Shaping a nanobody against a Parabacteroides RelE/ParE toxin

The surface covered by this nanobody spans strands, helices and loops, mixing hydrophobic side chains with charged ones. It belongs to a type II toxin-antitoxin system RelE/ParE family toxin from Parabacteroides.

Target sequence: MTYTVIWLEKAKTAFEQQKNWYLNTMGRHAAKKFTDAILKDADRLAKSPHLGQIEPILEDLPERYRSLVCGKHFKLVYFIEETTIYIVAIRDCRQSPGKLREII

Starting nanobody: DVQLVESGGGLVQPGGSLRLSCAASESIFSLYNMAWYRQGPGEQRELVAVITRNGSIYYADSVKGRFTISRDNAKNMVYLLMSNLRPEDTAVYYCNRSHRTPWGQGTQVTVSS

Co-folded model of the target and the binder:
């Protein structure tokens, strides 16, 4: 079964901003590699919704957030409702975990 | 058990505006992501908009740019401001939290010239 993937506005904006950063600083090839990697992993979530690990700092919230590491340094933070995946954040894996709780 | 009561629907001409309200009975409302759904005649219920506890938002493509979801956690309220309404927006509108709760009665929106 293939789940519907929905990007919340803040996650979509962050994704576009990161893509533009690569485009402006490293060129079209880098931006395309980043974009393709993120979209490929989002497609993997549609087919395997539980692929991401339960996010420990968010474990007490009712949505049971998960995260999937993708694109080397990034993770997609998401939750599942029925047959829909909601991507709430795309984050650098090296950033402070506490800030994740602030942006969801 | 959370009860959700929708209100603010009515009959409106194309191009008009309405503001729907969703009142929650639960004091821990701020812990939930909230959503609006709608069901047109003979159709399945469809997602319209989502707002997370901290204000991150999603809109369905069919309403993007015309509808605005907002929430007031102090009052346990979620709102849907609908602008530039079209006949195809005619539906019963429901609110619900992202974590499933029983559906309320909904509020009817009818857009007709």
């Amino acid at each position: 079964m293939t789940y519907t993937v929905i990007w919340l506005e803040k996650a979509k904006t962050a994704f576009e901003q990161q893509k533009n950063w690569y485009l402006n600083t490293m060129g079209r090839h880098a931006a395309k590699k980043f974009t393709d990697a993120i979209l490929k992993d989002a497609d993997r979530l549609a087919k395997s919704p539980h692929l991401g690990q339960i996010e420990p700092i968010l474990e007490d919230l009712p949505e049971r957030y998960r995260s999937l590491v993708c694109g080397k340094h990034f993770k997609l933070v998401y939750f599942i409702e029925e047959t829909t995946i909601y991507i709430v954040a795309i984050r650098d894996c090296r950033q402070s975990p506490g800030k994740l709780r602030e942006i969801i | 058990d959370v009860q959700l009561v929708e209100s603010g629907g009515g009959l409106v001409q194309p191009g008009g505006s309405l503001r729907l309200s969703c009142a929650a009975s639960e004091s821990i409302f701020s812990l939930y992501n909230m959503a609006w759904y709608r069901q047109g005649p003979g159709e399945q219920r469809e997602l319209v908009a989502v707002i997370t506890r901290n204000g991150s938002i999603y809109y369905a493509d069919s309403v993007k740019g015309r509808f605005t979801i907002s929430r007031d956690n102090a009052k346990n309220m979620v709102y849907l401001l609908m602008s530039n309404l079209r006949p195809e927006d005619t539906a019963v509108y429901y609110c619900n939290r992202s974590h499933r709760t029983p559906w309320g009665q909904g509020t009817q929106v009818t857009v007709s010239s």

All structures and changes in binding here are computed, not measured. Numbering is sequential along each chain and follows no antibody scheme. Substituted residues are always the nanobody's, and their contact partners are the toxin's. Each round is compared with the running best.

1. What do S56D in CDR2 and H99T in CDR3 do? The calculation strongly favors them, and the pair becomes the running best. The starting nanobody cannot be placed reliably on the toxin. Now D56 lies against target L8 and K10 and hydrogen-bonds to the backbone of E9 and K10, while T99 rests on P62. Aspartate suits the exposed backbone amides at the start of a helix, which may explain the gain, although neither substitution is tested alone.

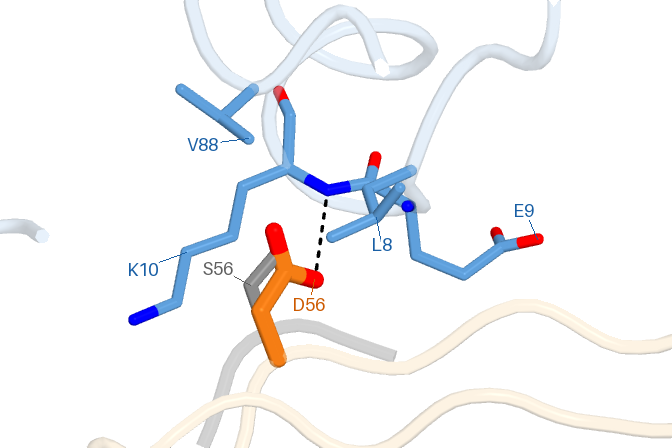
S56D beside target L8, E9, K10 and V88, with the old side chain gray, the new one orange and target residues blue. In every panel, a dashed line is a polar contact in that particular model; the description keeps to bonds found in a majority of the models.

2. How do D56K and S98R fare? They are strongly disfavored, and no dependable pose remains. In the running best, D56 holds the helix backbone and S98, in CDR3, hydrogen-bonds to target E63. Lysine cannot accept hydrogen bonds as aspartate does, and arginine needs far more room than serine, so either could be responsible.

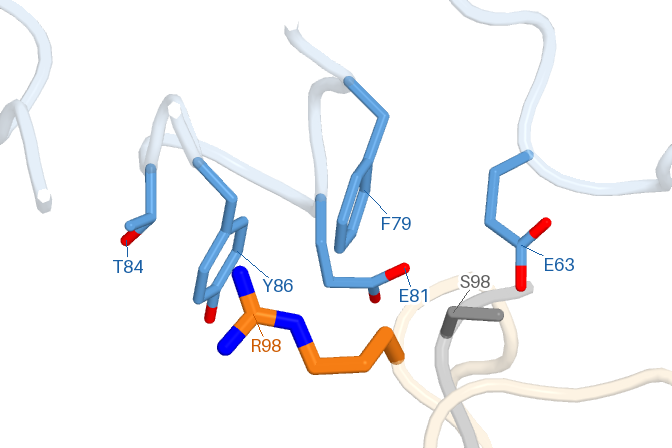
S98R laid onto the earlier pose, near target E63, F79, E81 and Y86.

3. What if CDR2 takes R53Y and D56G? This variant is also heavily disfavored by the calculation, and its placement is uncertain. Before the change, R53 forms a salt bridge with target E63, hydrogen-bonds to Y65 and leans on L61 and I104. Tyrosine lacks the charge for that bridge, and glycine has no side chain to offer the helix.

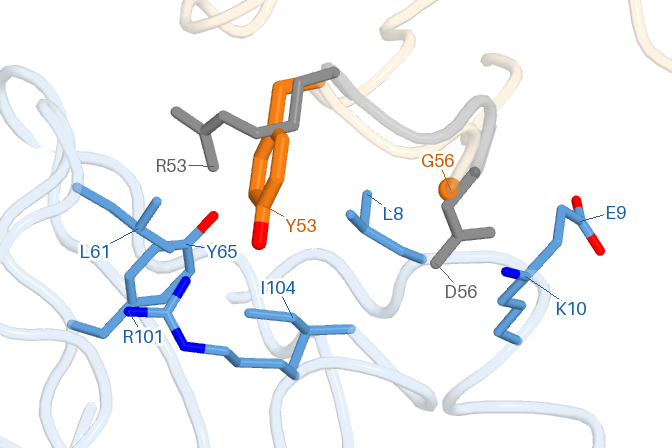
R53Y and D56G with target L8, E9, K10, L61, Y65 and I104.

4. What comes of I57V, Y58W and S98K? The calculation strongly disfavors the trio. V57 keeps the main-chain hydrogen bond to target E9, but W58 touches only I6, whereas tyrosine also reaches L8. K98 leaves E63 for E81 and Y86. The lost contacts may outweigh the new ones.

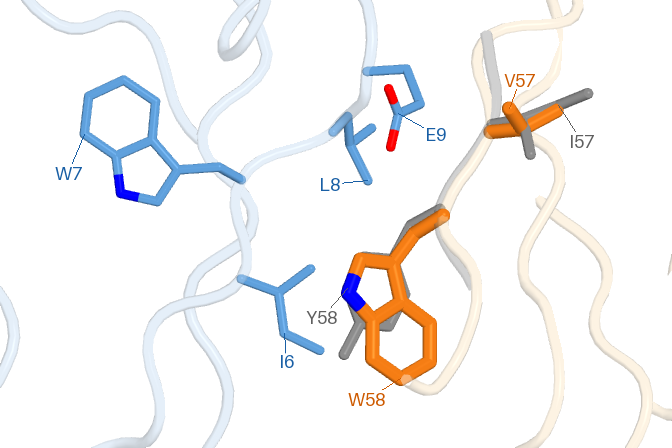
Y58W and I57V alongside target I6, W7, L8 and E9.

5. Where do N33M, R53I and T99F lead? They lead to a sharply disfavored design with no reliable pose. N33, in CDR1, and R53 both make polar contacts with target E63 and Y65 in the running best, while T99 meets P62. Hydrophobic replacements plausibly leave that polar patch without partners.

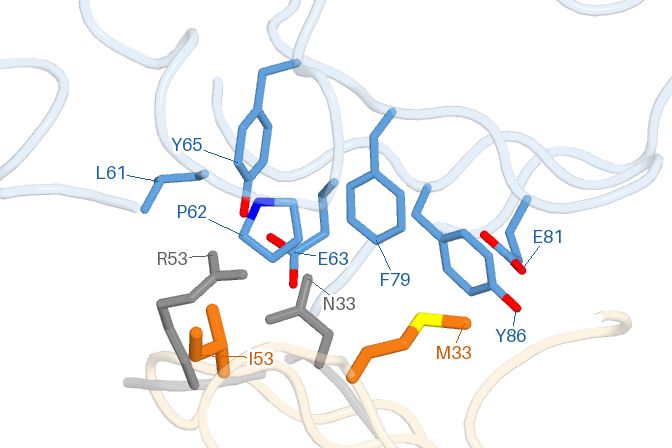
N33M and R53I near target L61, P62, E63 and Y65.

6. What is the effect of N54R and I57T in CDR2? The pair is favored by the calculation and carried forward. N54 contacts only I104, at the end of the target chain. The longer R54 hydrogen-bonds to the backbone of R101, E102 and I104 and lies against I103 and I104, despite the like charge of R101 nearby. T57 preserves the main-chain bond to E9. Arginine's reach is a possible explanation, though the substitutions are not separated.

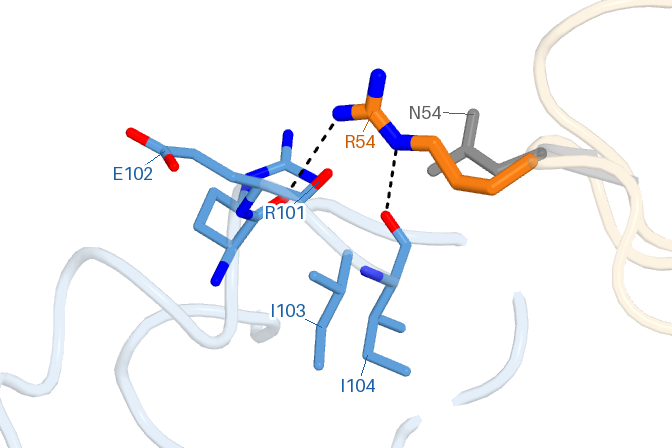
N54R with target R101, E102, I103 and I104.

7. How does the design respond to N33G and Y58W? It is strongly disfavored and can no longer be positioned with confidence. Glycine removes the amide that bonds to target E63 and Y65 and may loosen CDR1. Tryptophan puts a larger ring where tyrosine fits against I6 and L8.

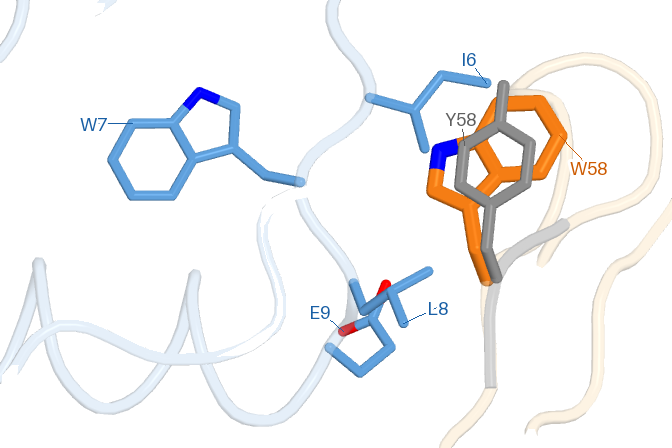
Y58W beside target I6, W7, L8 and E9.

8. What about R53W with T57R? The calculation disfavors them by a wide margin. W53 still touches target L61 but gives up the E63 salt bridge, the Y65 hydrogen bond and the I104 contact. R57 retains the main-chain bond to E9, so the losses at position 53 seem the likelier cause.

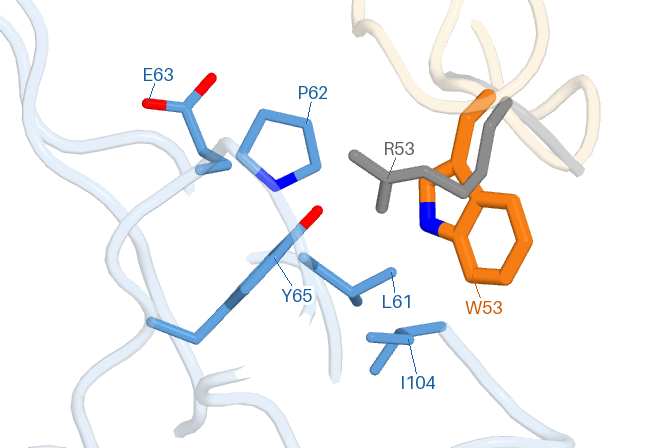
R53W among target L61, P62, E63, Y65 and I104.

9. What follows from D56L, S98M and R100K? The set is strongly disfavored, and the pose shifts. L56 adds hydrophobic contact with target V88 and I104 but loses the bonds to the helix backbone. M98 moves from E63 to Y86. In CDR3, K100 only grazes E82, with which R100 forms a salt bridge. The extra nonpolar contact apparently fails to repay these polar losses.

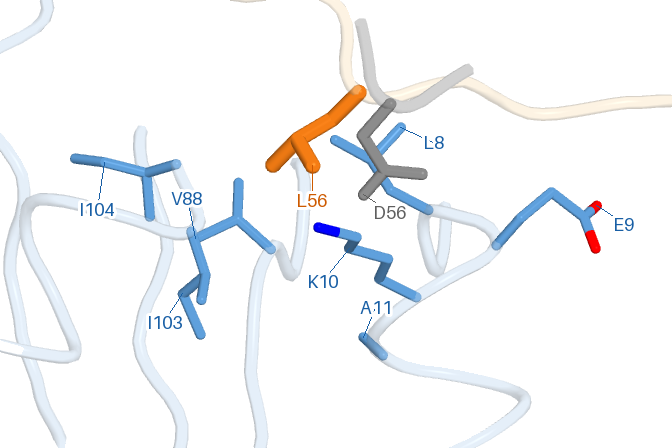
D56L with target L8, E9, K10, V88 and I104.

10. How are D56W, S98K and T99N judged? They are heavily disfavored, leaving no trustworthy pose to inspect. The original residues engage the target's helix backbone, E63 and P62, respectively. Replacing the small aspartate with a bulky ring is one plausible cause.

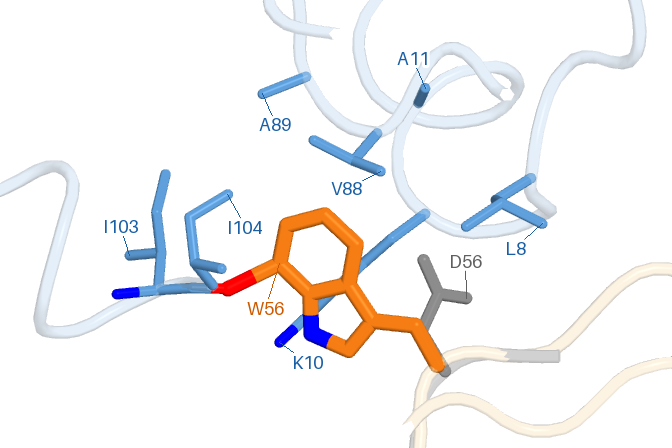
D56W near target L8, K10, V88 and I104.

11. What happens with Y32M in CDR1 and S98Y in CDR3? The calculation strongly disfavors the combination. Y32 rests on target P62, whereas M32 merely brushes E63. Y98 trades the E63 hydrogen bond for contact with F79, E81 and Y86. Nanobody N33 also loses a hydrogen bond to E63, and R53 its salt bridge, suggesting a cost to leaving this glutamate unpaired.

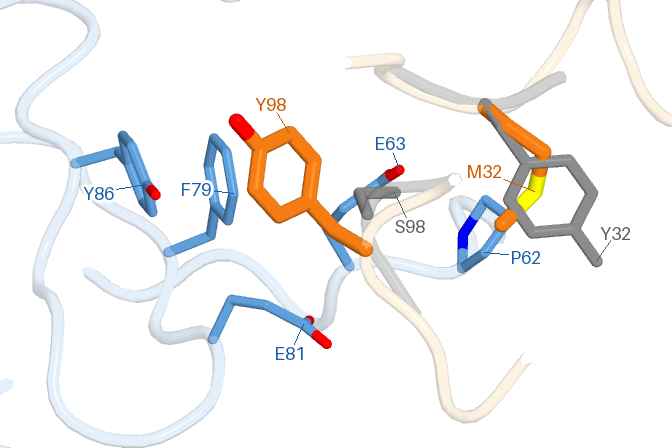
S98Y and Y32M with target P62, E63, F79, E81 and Y86.

12. What do R53N, S98L and R100H bring? The result is strongly disfavored by the calculation. N53 hydrogen-bonds to target E63 and H100 makes a backbone hydrogen bond with E82, but the salt bridges are gone. L98 settles against F79, E81 and Y86. Largely neutral residues seem poor stand-ins for arginine opposite these acidic loops.

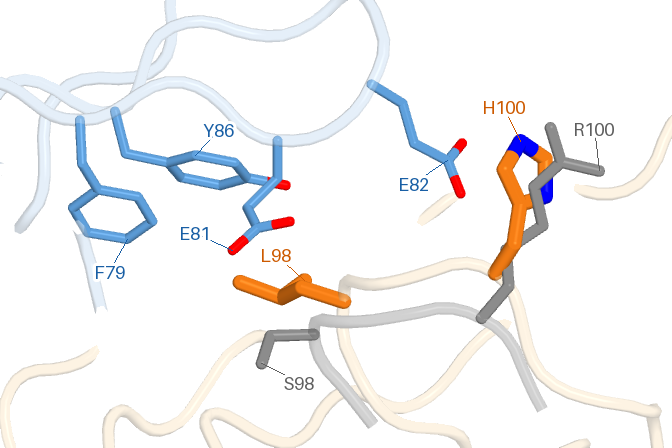
S98L and R100H, with the old binder laid onto the new pose, near target F79, E81, E82 and Y86.

13. How do Y32K, N33L and S98N compare? They are favored by the calculation and join the running best. K32 keeps tyrosine's contact with target P62, reaches E63 and F79, hydrogen-bonds to the I80 backbone and forms a salt bridge with E81. L33 exchanges polar bonds to E63 and Y65 for a place against F79, E81 and Y86. N98 moves from E63 to E82, while nanobody R53 still pairs with E63. CDR1 appears to match both the aromatic patch and its acidic rim, though no single substitution can take the credit.

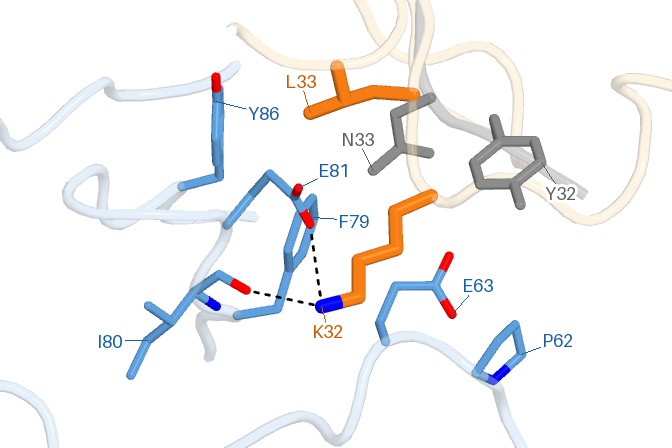
Y32K and N33L, with the old binder laid onto the new pose, near target P62, E63, F79, I80, E81 and Y86.

14. What if CDR2 carries R53L, D56I and T57L? The calculation disfavors this greatly. L53 loses the salt bridge and only skims target P62 and E63. I56 meets L8, V88 and I104 without bonding to the helix backbone, and L57 keeps the main-chain bond to E9. Nanobody R54 takes over the bridge to E63, evidently without making up the difference.

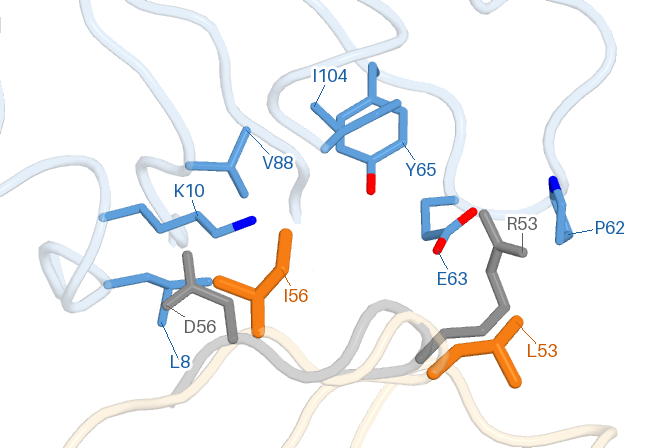
D56I and R53L with target L8, K10, P62, E63, V88 and I104.

15. How do L33F and R53E turn out? They are strongly disfavored. E53 places a negative charge beside target E63, probably turning attraction into repulsion. F33 keeps F79 and Y86 but loses E81, and neighboring nanobody K32 lets go of E63, F79 and the I80 backbone.

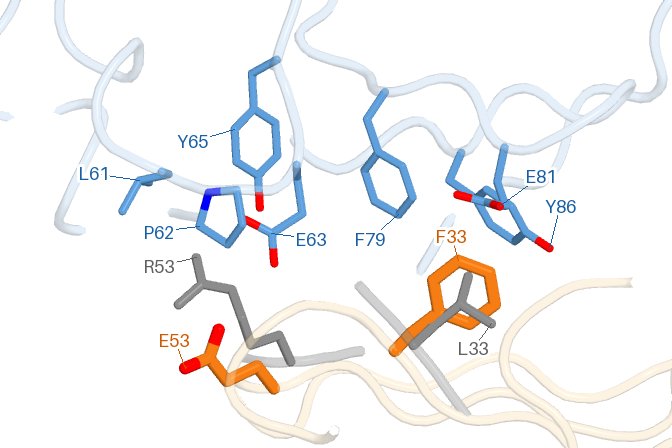
L33F and R53E near target P62, E63, F79, E81 and Y86.

16. What changes with K32R and N98P? The pair is disfavored by the calculation, though less severely than the previous one. R32 keeps the salt bridge with target E81 but bonds to the backbone of P62 instead of I80 and no longer touches F79. P98 shifts from E82 to E81, and nanobody T99 loses its hydrogen bonds to E82, perhaps because proline constrains CDR3.

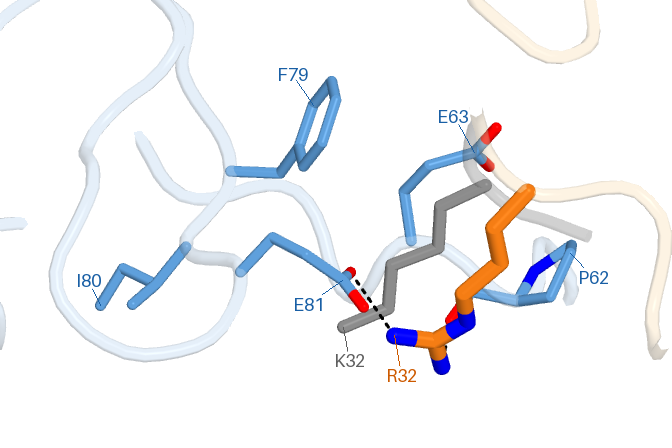
K32R beside target P62, E63, F79, I80 and E81.

The overall best design comes from round 13 and carries Y32K, N33L, N54R, S56D, I57T, S98N and H99T. The calculation strongly favors it over the start, and its interface is predicted with confidence.

Final nanobody: DVQLVESGGGLVQPGGSLRLSCAASESIFSLKLMAWYRQGPGEQRELVAVITRRGDTYYADSVKGRFTISRDNAKNMVYLLMSNLRPEDTAVYYCNRNTRTPWGQGTQVTVSS

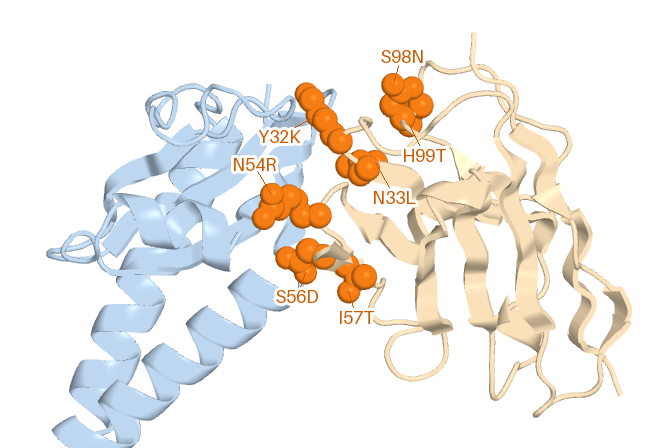
The whole final complex, with the target pale blue, the binder pale orange and side chains that differ from the start as orange spheres.

The predictions favor a binder that meets the toxin's acidic residues with positive charges: K32 opposite target E81, R53 opposite E63 and R100 opposite E82, which N98 and T99 also engage. They favor a small hydrogen-bond acceptor, D56, at the backbone of target E9 and K10, and a long donor, R54, at the backbone near the chain's end. Hydrophobic contact comes from L33 on target F79 and Y86 and from Y58 on I6. Position 57 bonds through its main chain with every side chain tried.

Because substitutions always come in groups, the cautions are inferences. The predictions disfavor every design that replaces R53, D56 or R100, puts tryptophan at 58, or puts a large side chain at 98. Above all, they favor keeping salt bridges and the bonds to the helix backbone over trading them for more hydrophobic contact.